An exposed protein surface rich in carboxylates poses a problem of compensation: a binder that covers those groups must replace the water around them with suitable partners. The target here, a bacterial metallo-beta-lactamase domain-containing protein, presented such a surface across its helices and loops. All structures and binding outcomes below came from computation, not measurement.

Target sequence: MKEYTIYPVAVGVNETDQGIMTYQRDYGKRILLPVYMFYIKGGDKNILVDTGLEQFVVSEETEKKCGFKVYEFEDALELFNLKPEGIDIIIHTHLHNDHCENDYKCNNAAVYVQKAEMEFFKNPHPIDHRYYPDVLDGVNVVEVEGDVKIEDGIELIFSPGHSAGGQSVAINTSKGKAVITGFCCNEKNFPEKGPAICPGVHIDAIKAYDSAQKIKSLADILIPLHDISIGRQKQIP

Starting minibinder, 78 residues: MRITEEEIEELAEAHGLSREEAISALRRLKPVSYWAGRAIKEGSDEELLRFVEKAYPDLSEEEKRRLIRAAFEVVRRR

Structure prediction before any mutation:
Amino acid sequence: MKEYTIYPVAVGVNETDQGIMTYQRDYGKRILLPVYMFYIKGGDKNILVDTGLEQFVVSEETEKKCGFKVYEFEDALELFNLKPEGIDIIIHTHLHNDHCENDYKCNNAAVYVQKAEMEFFKNPHPIDHRYYPDVLDGVNVVEVEGDVKIEDGIELIFSPGHSAGGQSVAINTSKGKAVITGFCCNEKNFPEKGPAICPGVHIDAIKAYDSAQKIKSLADILIPLHDISIGRQKQIP
Amino acid sequence: MRITEEEIEELAEAHGLSREEAISALRRLKPVSYWAGRAIKEGSDEELLRFVEKAYPDLSEEEKRRLIRAAFEVVRRR
Repeated sequence: MKEYTIYPVAVGVNETDQGIMTYQRDYGKRILLPVYMFYIKGGDKNILVDTGLEQFVVSEETEKKCGFKVYEFEDALELFNLKPEGIDIIIHTHLHNDHCENDYKCNNAAVYVQKAEMEFFKNPHPIDHRYYPDVLDGVNVVEVEGDVKIEDGIELIFSPGHSAGGQSVAINTSKGKAVITGFCCNEKNFPEKGPAICPGVHIDAIKAYDSAQKIKSLADILIPLHDISIGRQKQIP
Repeated sequence: MRITEEEIEELAEAHGLSREEAISALRRLKPVSYWAGRAIKEGSDEELLRFVEKAYPDLSEEEKRRLIRAAFEVVRRR
């Protein structure tokens, strides 16, 4: 089985309430919520998980608090000597706008999204304001359904609840299975004892809870989607 | 895409558009302006034209030409 290295790069950052990540806990605690692009290195194809935000402003003070630089998407790719046209595969964890604003630049990419997420994206319930209909303009979407292996050592795992059709990404590494959660969480969602805490922002809390337990049990290396410590790592493993 | 209320009102009034029509036009202008900028930098509009055909197949040829002209106007101001 092919072994990969995962390179997290912050391509946006928001300031928000910890309560959006931890179901019914930690309201009123302000946190930084980094938005990552993950470059998956080791195969014959250039693969990203999510593409982040476009046209954001980040101060030096914010970068100091994060402990890492926050890059415009093209500059993030330049770290790996890549251009947007050189990306072969984009995997979206889900289609909230902060994960897919740079897709249109990747004119040669196949973009993998769960069918359920596409269905919700096309007609989102008004409870969820995080879907912008134009972000997929010109994008070559490849719909998948359920748990699907898309490359040797890379599997998409259906993980609904935070969004209608969210997915986690399981990636084989030299130190075991790394799993990018795909749902909104940080380290506080995974206490040392007891069950995982599902996202505070969700459309189906029961599904979000079950997805969190599934992913916790599956991962040798857990990668919480918005955890600040992830961006402080040059690579995983 | 982050569009201001001022931009929406200005475009709608200038062209006799509804609010929703103005928003749609502004949203399209962002990715098309990106590709227009690439066309100038690289000396070829091939990828710009391919993007517009792929992204907006339901626009008339005249509508596509207007969108492309507007995108180049955006880039020229920079």

The binder met the target mainly through its second and third helices, around the target's Y104 and D137. Each step applied several swaps to the current lead, initially this starting design, and was judged against it.

The first step combined R2W, in the binder's N-terminal loop, with R27K in helix 2. The arginines had formed salt bridges with target E101 and D134, respectively. The pair was predicted to destabilize the complex greatly. The binder shifted, W2 settled against target K214, S217 and L218, and K27 found no steady partner. Losing both bridges probably outweighed the new packing.

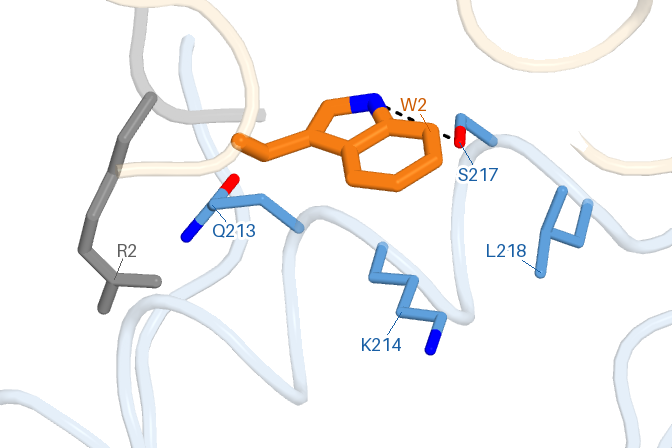
R2W near target K214, S217 and L218, with the old side chain gray, the new one orange and target residues blue. Here and below, any dashes link polar atoms that lie close in one sampled model; the text follows the consensus of the predictions, so the two can differ.

Next came Y34I and R38L in helix 2, with K54L and A55G in helix 3. Y34 had rested on target Y104 and K105, R38 had paired with target E85, and K54 and A55 had touched target G138 and D137, respectively. Binding was predicted to weaken sharply. No reliable pose emerged, perhaps because aromatic packing and polar contacts were removed together.

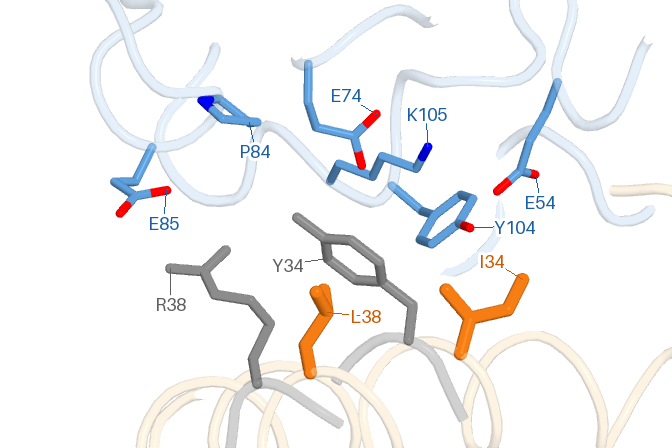
Y34I and R38L overlaid on the earlier pose, near target E85, Y104 and K105.

R2W was then paired with P31K, replacing the arginine that bridged to target E101 and a helix 2 proline lying against target Y104. This variant was expected to enhance affinity and became the current lead. W2 now packed on target Q55 and F56. K31 kept the Y104 contact and added a salt bridge and a backbone hydrogen bond to target D134. Lysine plausibly suited a spot where a ring adjoined an acid, and removing proline may have steadied the helix, although neither swap was tested alone.

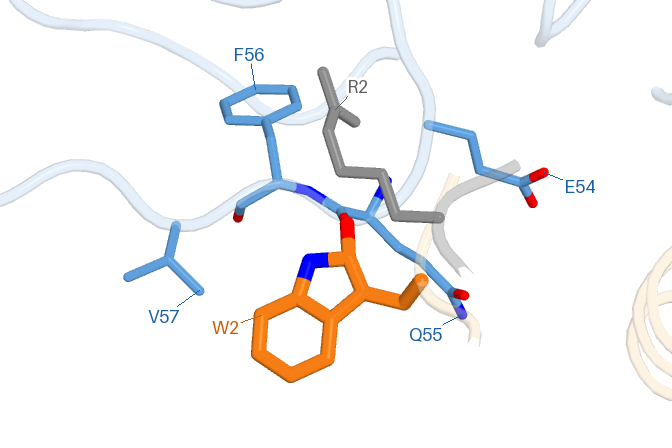
R2W beside target E54, Q55, F56 and V57.

R27L, K31F, E47R and K54I followed. R27 and K31 had bridged to target D134, E47 in helix 3 had hydrogen-bonded to target N107, and K54 had touched target G138. The design was predicted to bind far worse and could not be placed with confidence. Stripping both positive partners from D134 was a likely contributor.

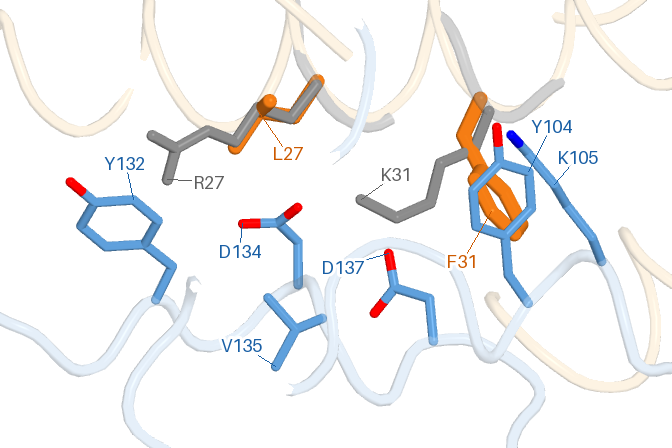
K31F and R27L overlaid on the earlier pose, near target Y104, Y132 and D134.

Another step joined R27K to R69E, A71G and R78Q. R27 had touched target Y132 and D134, while the others, in helix 4 and the tail, had no lasting target contact. The set was predicted to stabilize the complex and was carried forward. K27 retained the D134 bridge, binder I3 and K30 gained hydrogen bonds to target Q55, and K31 also reached target D137. The three distant positions stayed clear of the target, so the source of the gain was uncertain.

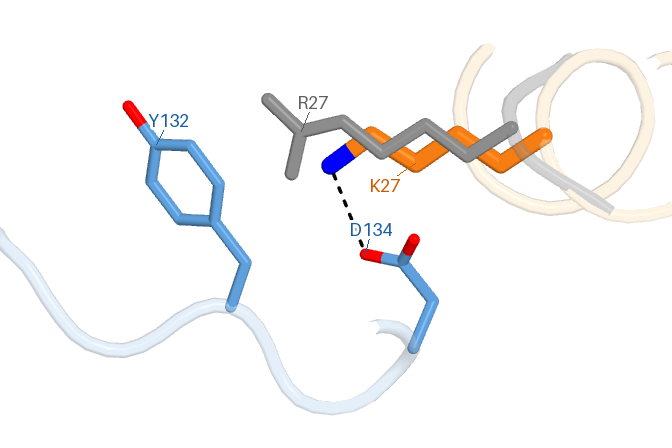
R27K beside target Y132 and D134.

K27A, K30G, E42D and Y56F were tried together. K27 had paired with target D134, K30 had touched target E54 and Q55, E42 had sat near the like-charged target E85, and Y56, just past helix 3, had hydrogen-bonded to target D137. A large reduction in affinity was expected. The binder adopted a different pose, with A27 on target Y132 and the other three disengaged, probably reflecting the loss of several polar anchors.

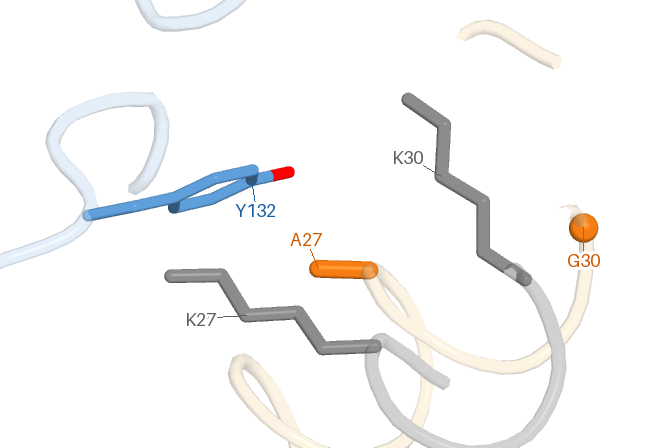
K27A and K30G with target Y132.

W2N, I3N, K31G and E47H altered W2's packing on target Q55, F56 and V57, the I3 position beside Q55, K31's grip on the two aspartates and E47's link to target N107. Together they were predicted to weaken binding severely. H47 preserved its hydrogen bond, but the binder moved, N3 lost contact, and N2 and G31 only grazed the target. Glycine may also have loosened helix 2.

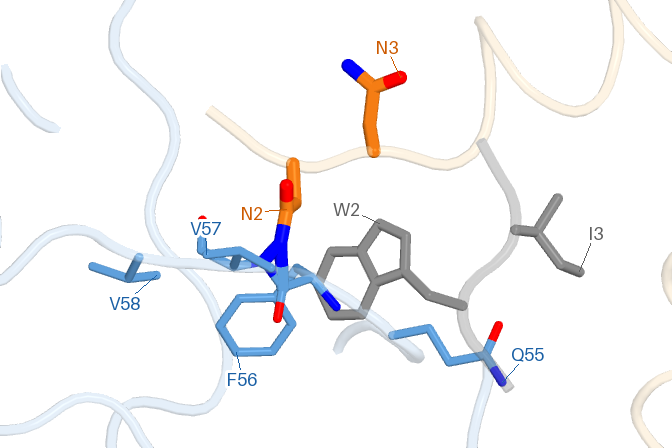
W2N and I3N near target Q55, F56 and V57.

W2L and K31A again replaced the tryptophan on the target's Q55 loop and the lysine between its aspartates. This design was predicted to bind worse. L2 packed only on target Q55 and A31 only on target Y104, while K27 switched its bridge from target D134 to E101. Contact with the aromatic ring apparently could not substitute for charge pairing.

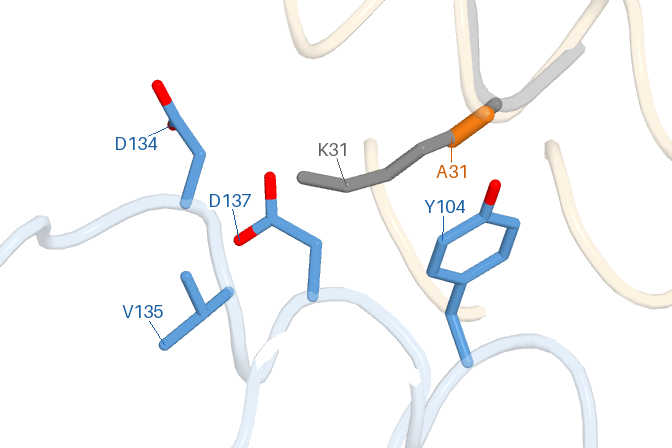
K31A near target Y104, D134 and D137.

W2Y and I3F changed two loop residues, one packed along target Q55 to V57 and the other bonded through its backbone to Q55. Predicted affinity stayed about the same, and the current lead was kept. F3 made little contact, but Y2 packed on target V57 and formed backbone hydrogen bonds with Q55, which may have compensated.

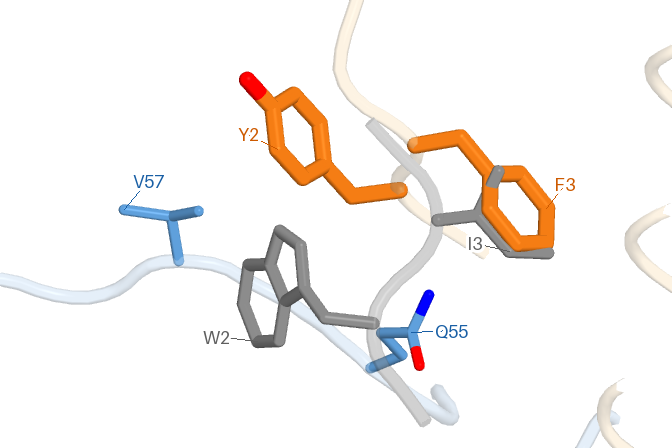
W2Y and I3F beside target Q55 and V57.

K31H, W35F, R38M and F51V came next. K31 and R38 had supplied salt bridges, W35 had hydrogen-bonded to the backbone of target Y104, and F51 had covered target Y104, D137 and G138. The model predicted a greatly destabilized complex, with no dependable pose. Phenylalanine lacks tryptophan's hydrogen-bond donor, valine covers less surface, and histidine and methionine are mostly or wholly neutral, so any could have contributed.

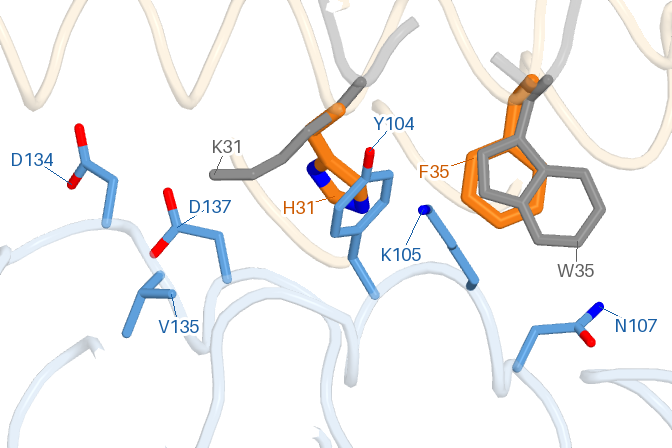
K31H and W35F near target Y104, K105, N107 and D134.

R38Y and Y56L removed the salt bridge to target E85 and the hydroxyl bonded to target D137. Affinity was expected to fall steeply. The binder's position became uncertain, suggesting that at least one of these polar contacts helped hold it in place.

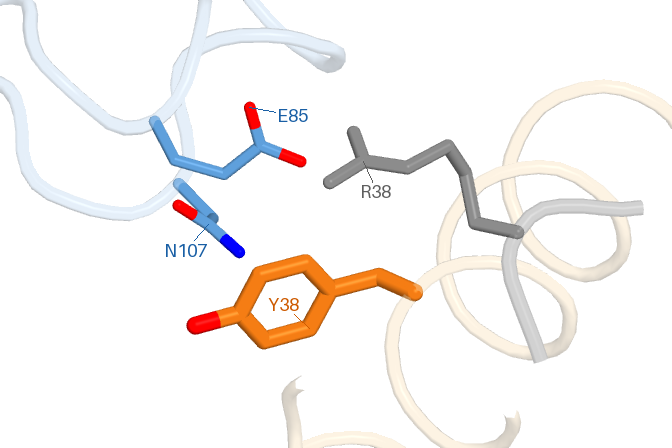
R38Y near target E85 and N107.

K31Y, Y34D, W35I and Y56H replaced three binder residues clustered around target Y104, along with the tyrosine on target D137. This combination was predicted to bind much worse, and no convincing arrangement was found. Dismantling the aromatic packing while adding an acid to an acidic site probably contributed.

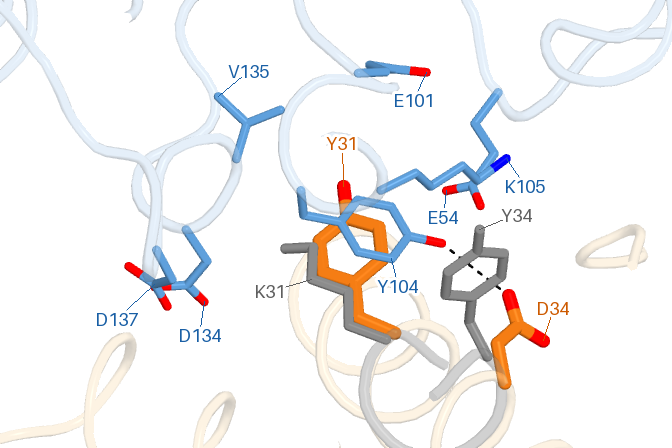
K31Y and Y34D near target Y104, K105, D134 and D137.

K31F, Y34F, R38M and E47L substituted nonpolar side chains for those meeting the target's aspartates, Y104 and K105, E85, and N107, respectively. Binding was predicted to weaken greatly. F34 packed as tyrosine had, and F31 lay on target Y104, V135 and D137, but the salt bridges from positions 27, 31 and 38 vanished. Hydrophobic contact seemed a poor exchange for them.

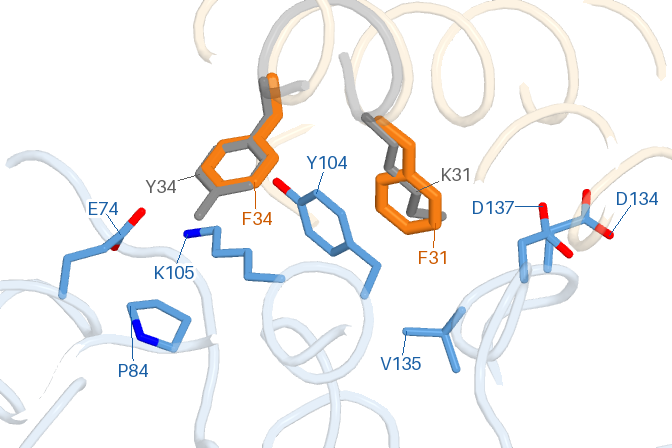
K31F and Y34F near target Y104, K105, V135 and D137.

K31R and Y56F conservatively altered two residues that had engaged target D137. They were expected to reduce affinity. R31 kept both salt bridges, but F56 scarcely reached D137, and K27 lost its bridge to target D134. The missing hydroxyl was a plausible cause, though the bulkier arginine may have disturbed its neighbor.

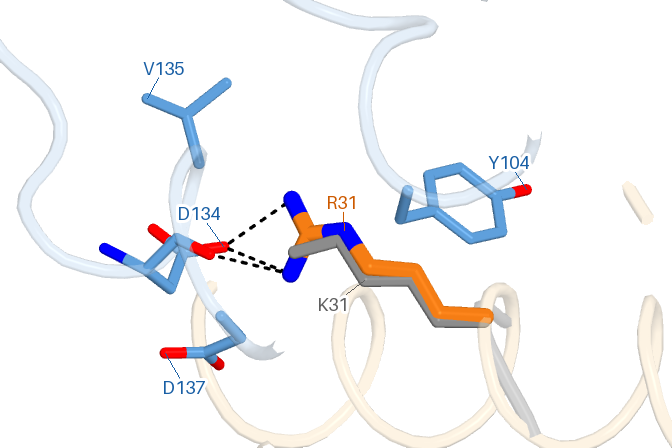
K31R beside target Y104, D134 and D137.

W2R and E47P exchanged the tryptophan along target Q55 to V57 and the glutamate bonded to target N107. Little change in binding was predicted, so the current lead stood. R2 packed on Q55 and hydrogen-bonded to the backbone of target F56, while P47 only brushed N107. Neither original side chain therefore appeared essential.

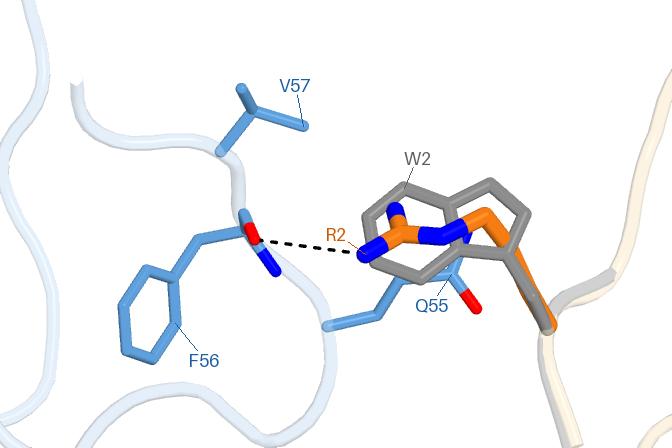
W2R beside target Q55, F56 and V57.

W2F, R38E, E47D and Y56K replaced the residues contacting the target's Q55 loop, E85, N107 and D137, respectively. They were predicted to destabilize the complex substantially. F2 still packed on the loop, but D47 and K56 made only glancing contacts, K27 left target D134, and E38 faced E85. Turning that attraction into repulsion was probably costly.

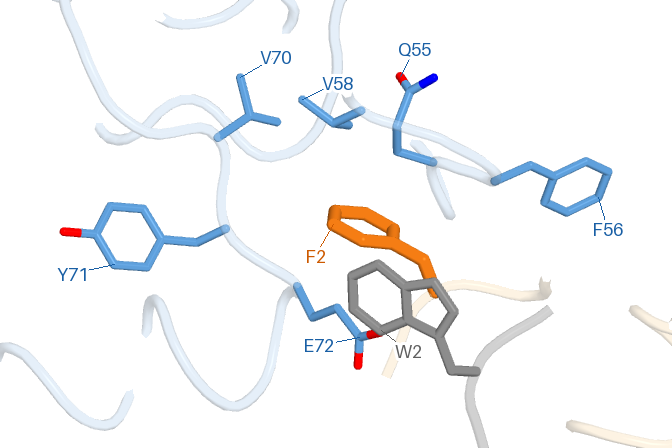
W2F near target Q55, F56 and E72.

The best design overall carried R2W, R27K, P31K, R69E, A71G and R78Q. It was predicted to bind far better than the start, with a confidently modelled interface.

Its sequence: MWITEEEIEELAEAHGLSREEAISALKRLKKVSYWAGRAIKEGSDEELLRFVEKAYPDLSEEEKRRLIEAGFEVVRRQ

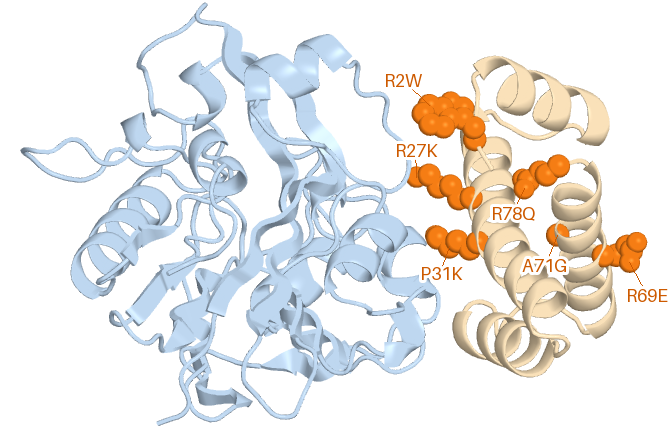
The final complex, with the target pale blue, the binder pale orange and side chains that differ from the start as orange spheres.

The predictions favored positive side chains facing the target's acids: lysine at binder position 31 for D134 and D137, lysine or arginine at 27 for D134, and arginine at 38 for E85. Binder Y34, W35 and F51 supplied aromatic packing around target Y104, and Y56 offered a hydroxyl to target D137. Positions 2 and 47 were more tolerant, with tryptophan, tyrosine or arginine at 2 each able to engage the target's Q55 loop. Because swaps always came in groups, these preferences remain inferences. The changes to avoid were trading salt bridges for small or hydrophobic side chains, placing an acid at 38, shrinking the aromatic cluster and removing the hydroxyl at 56.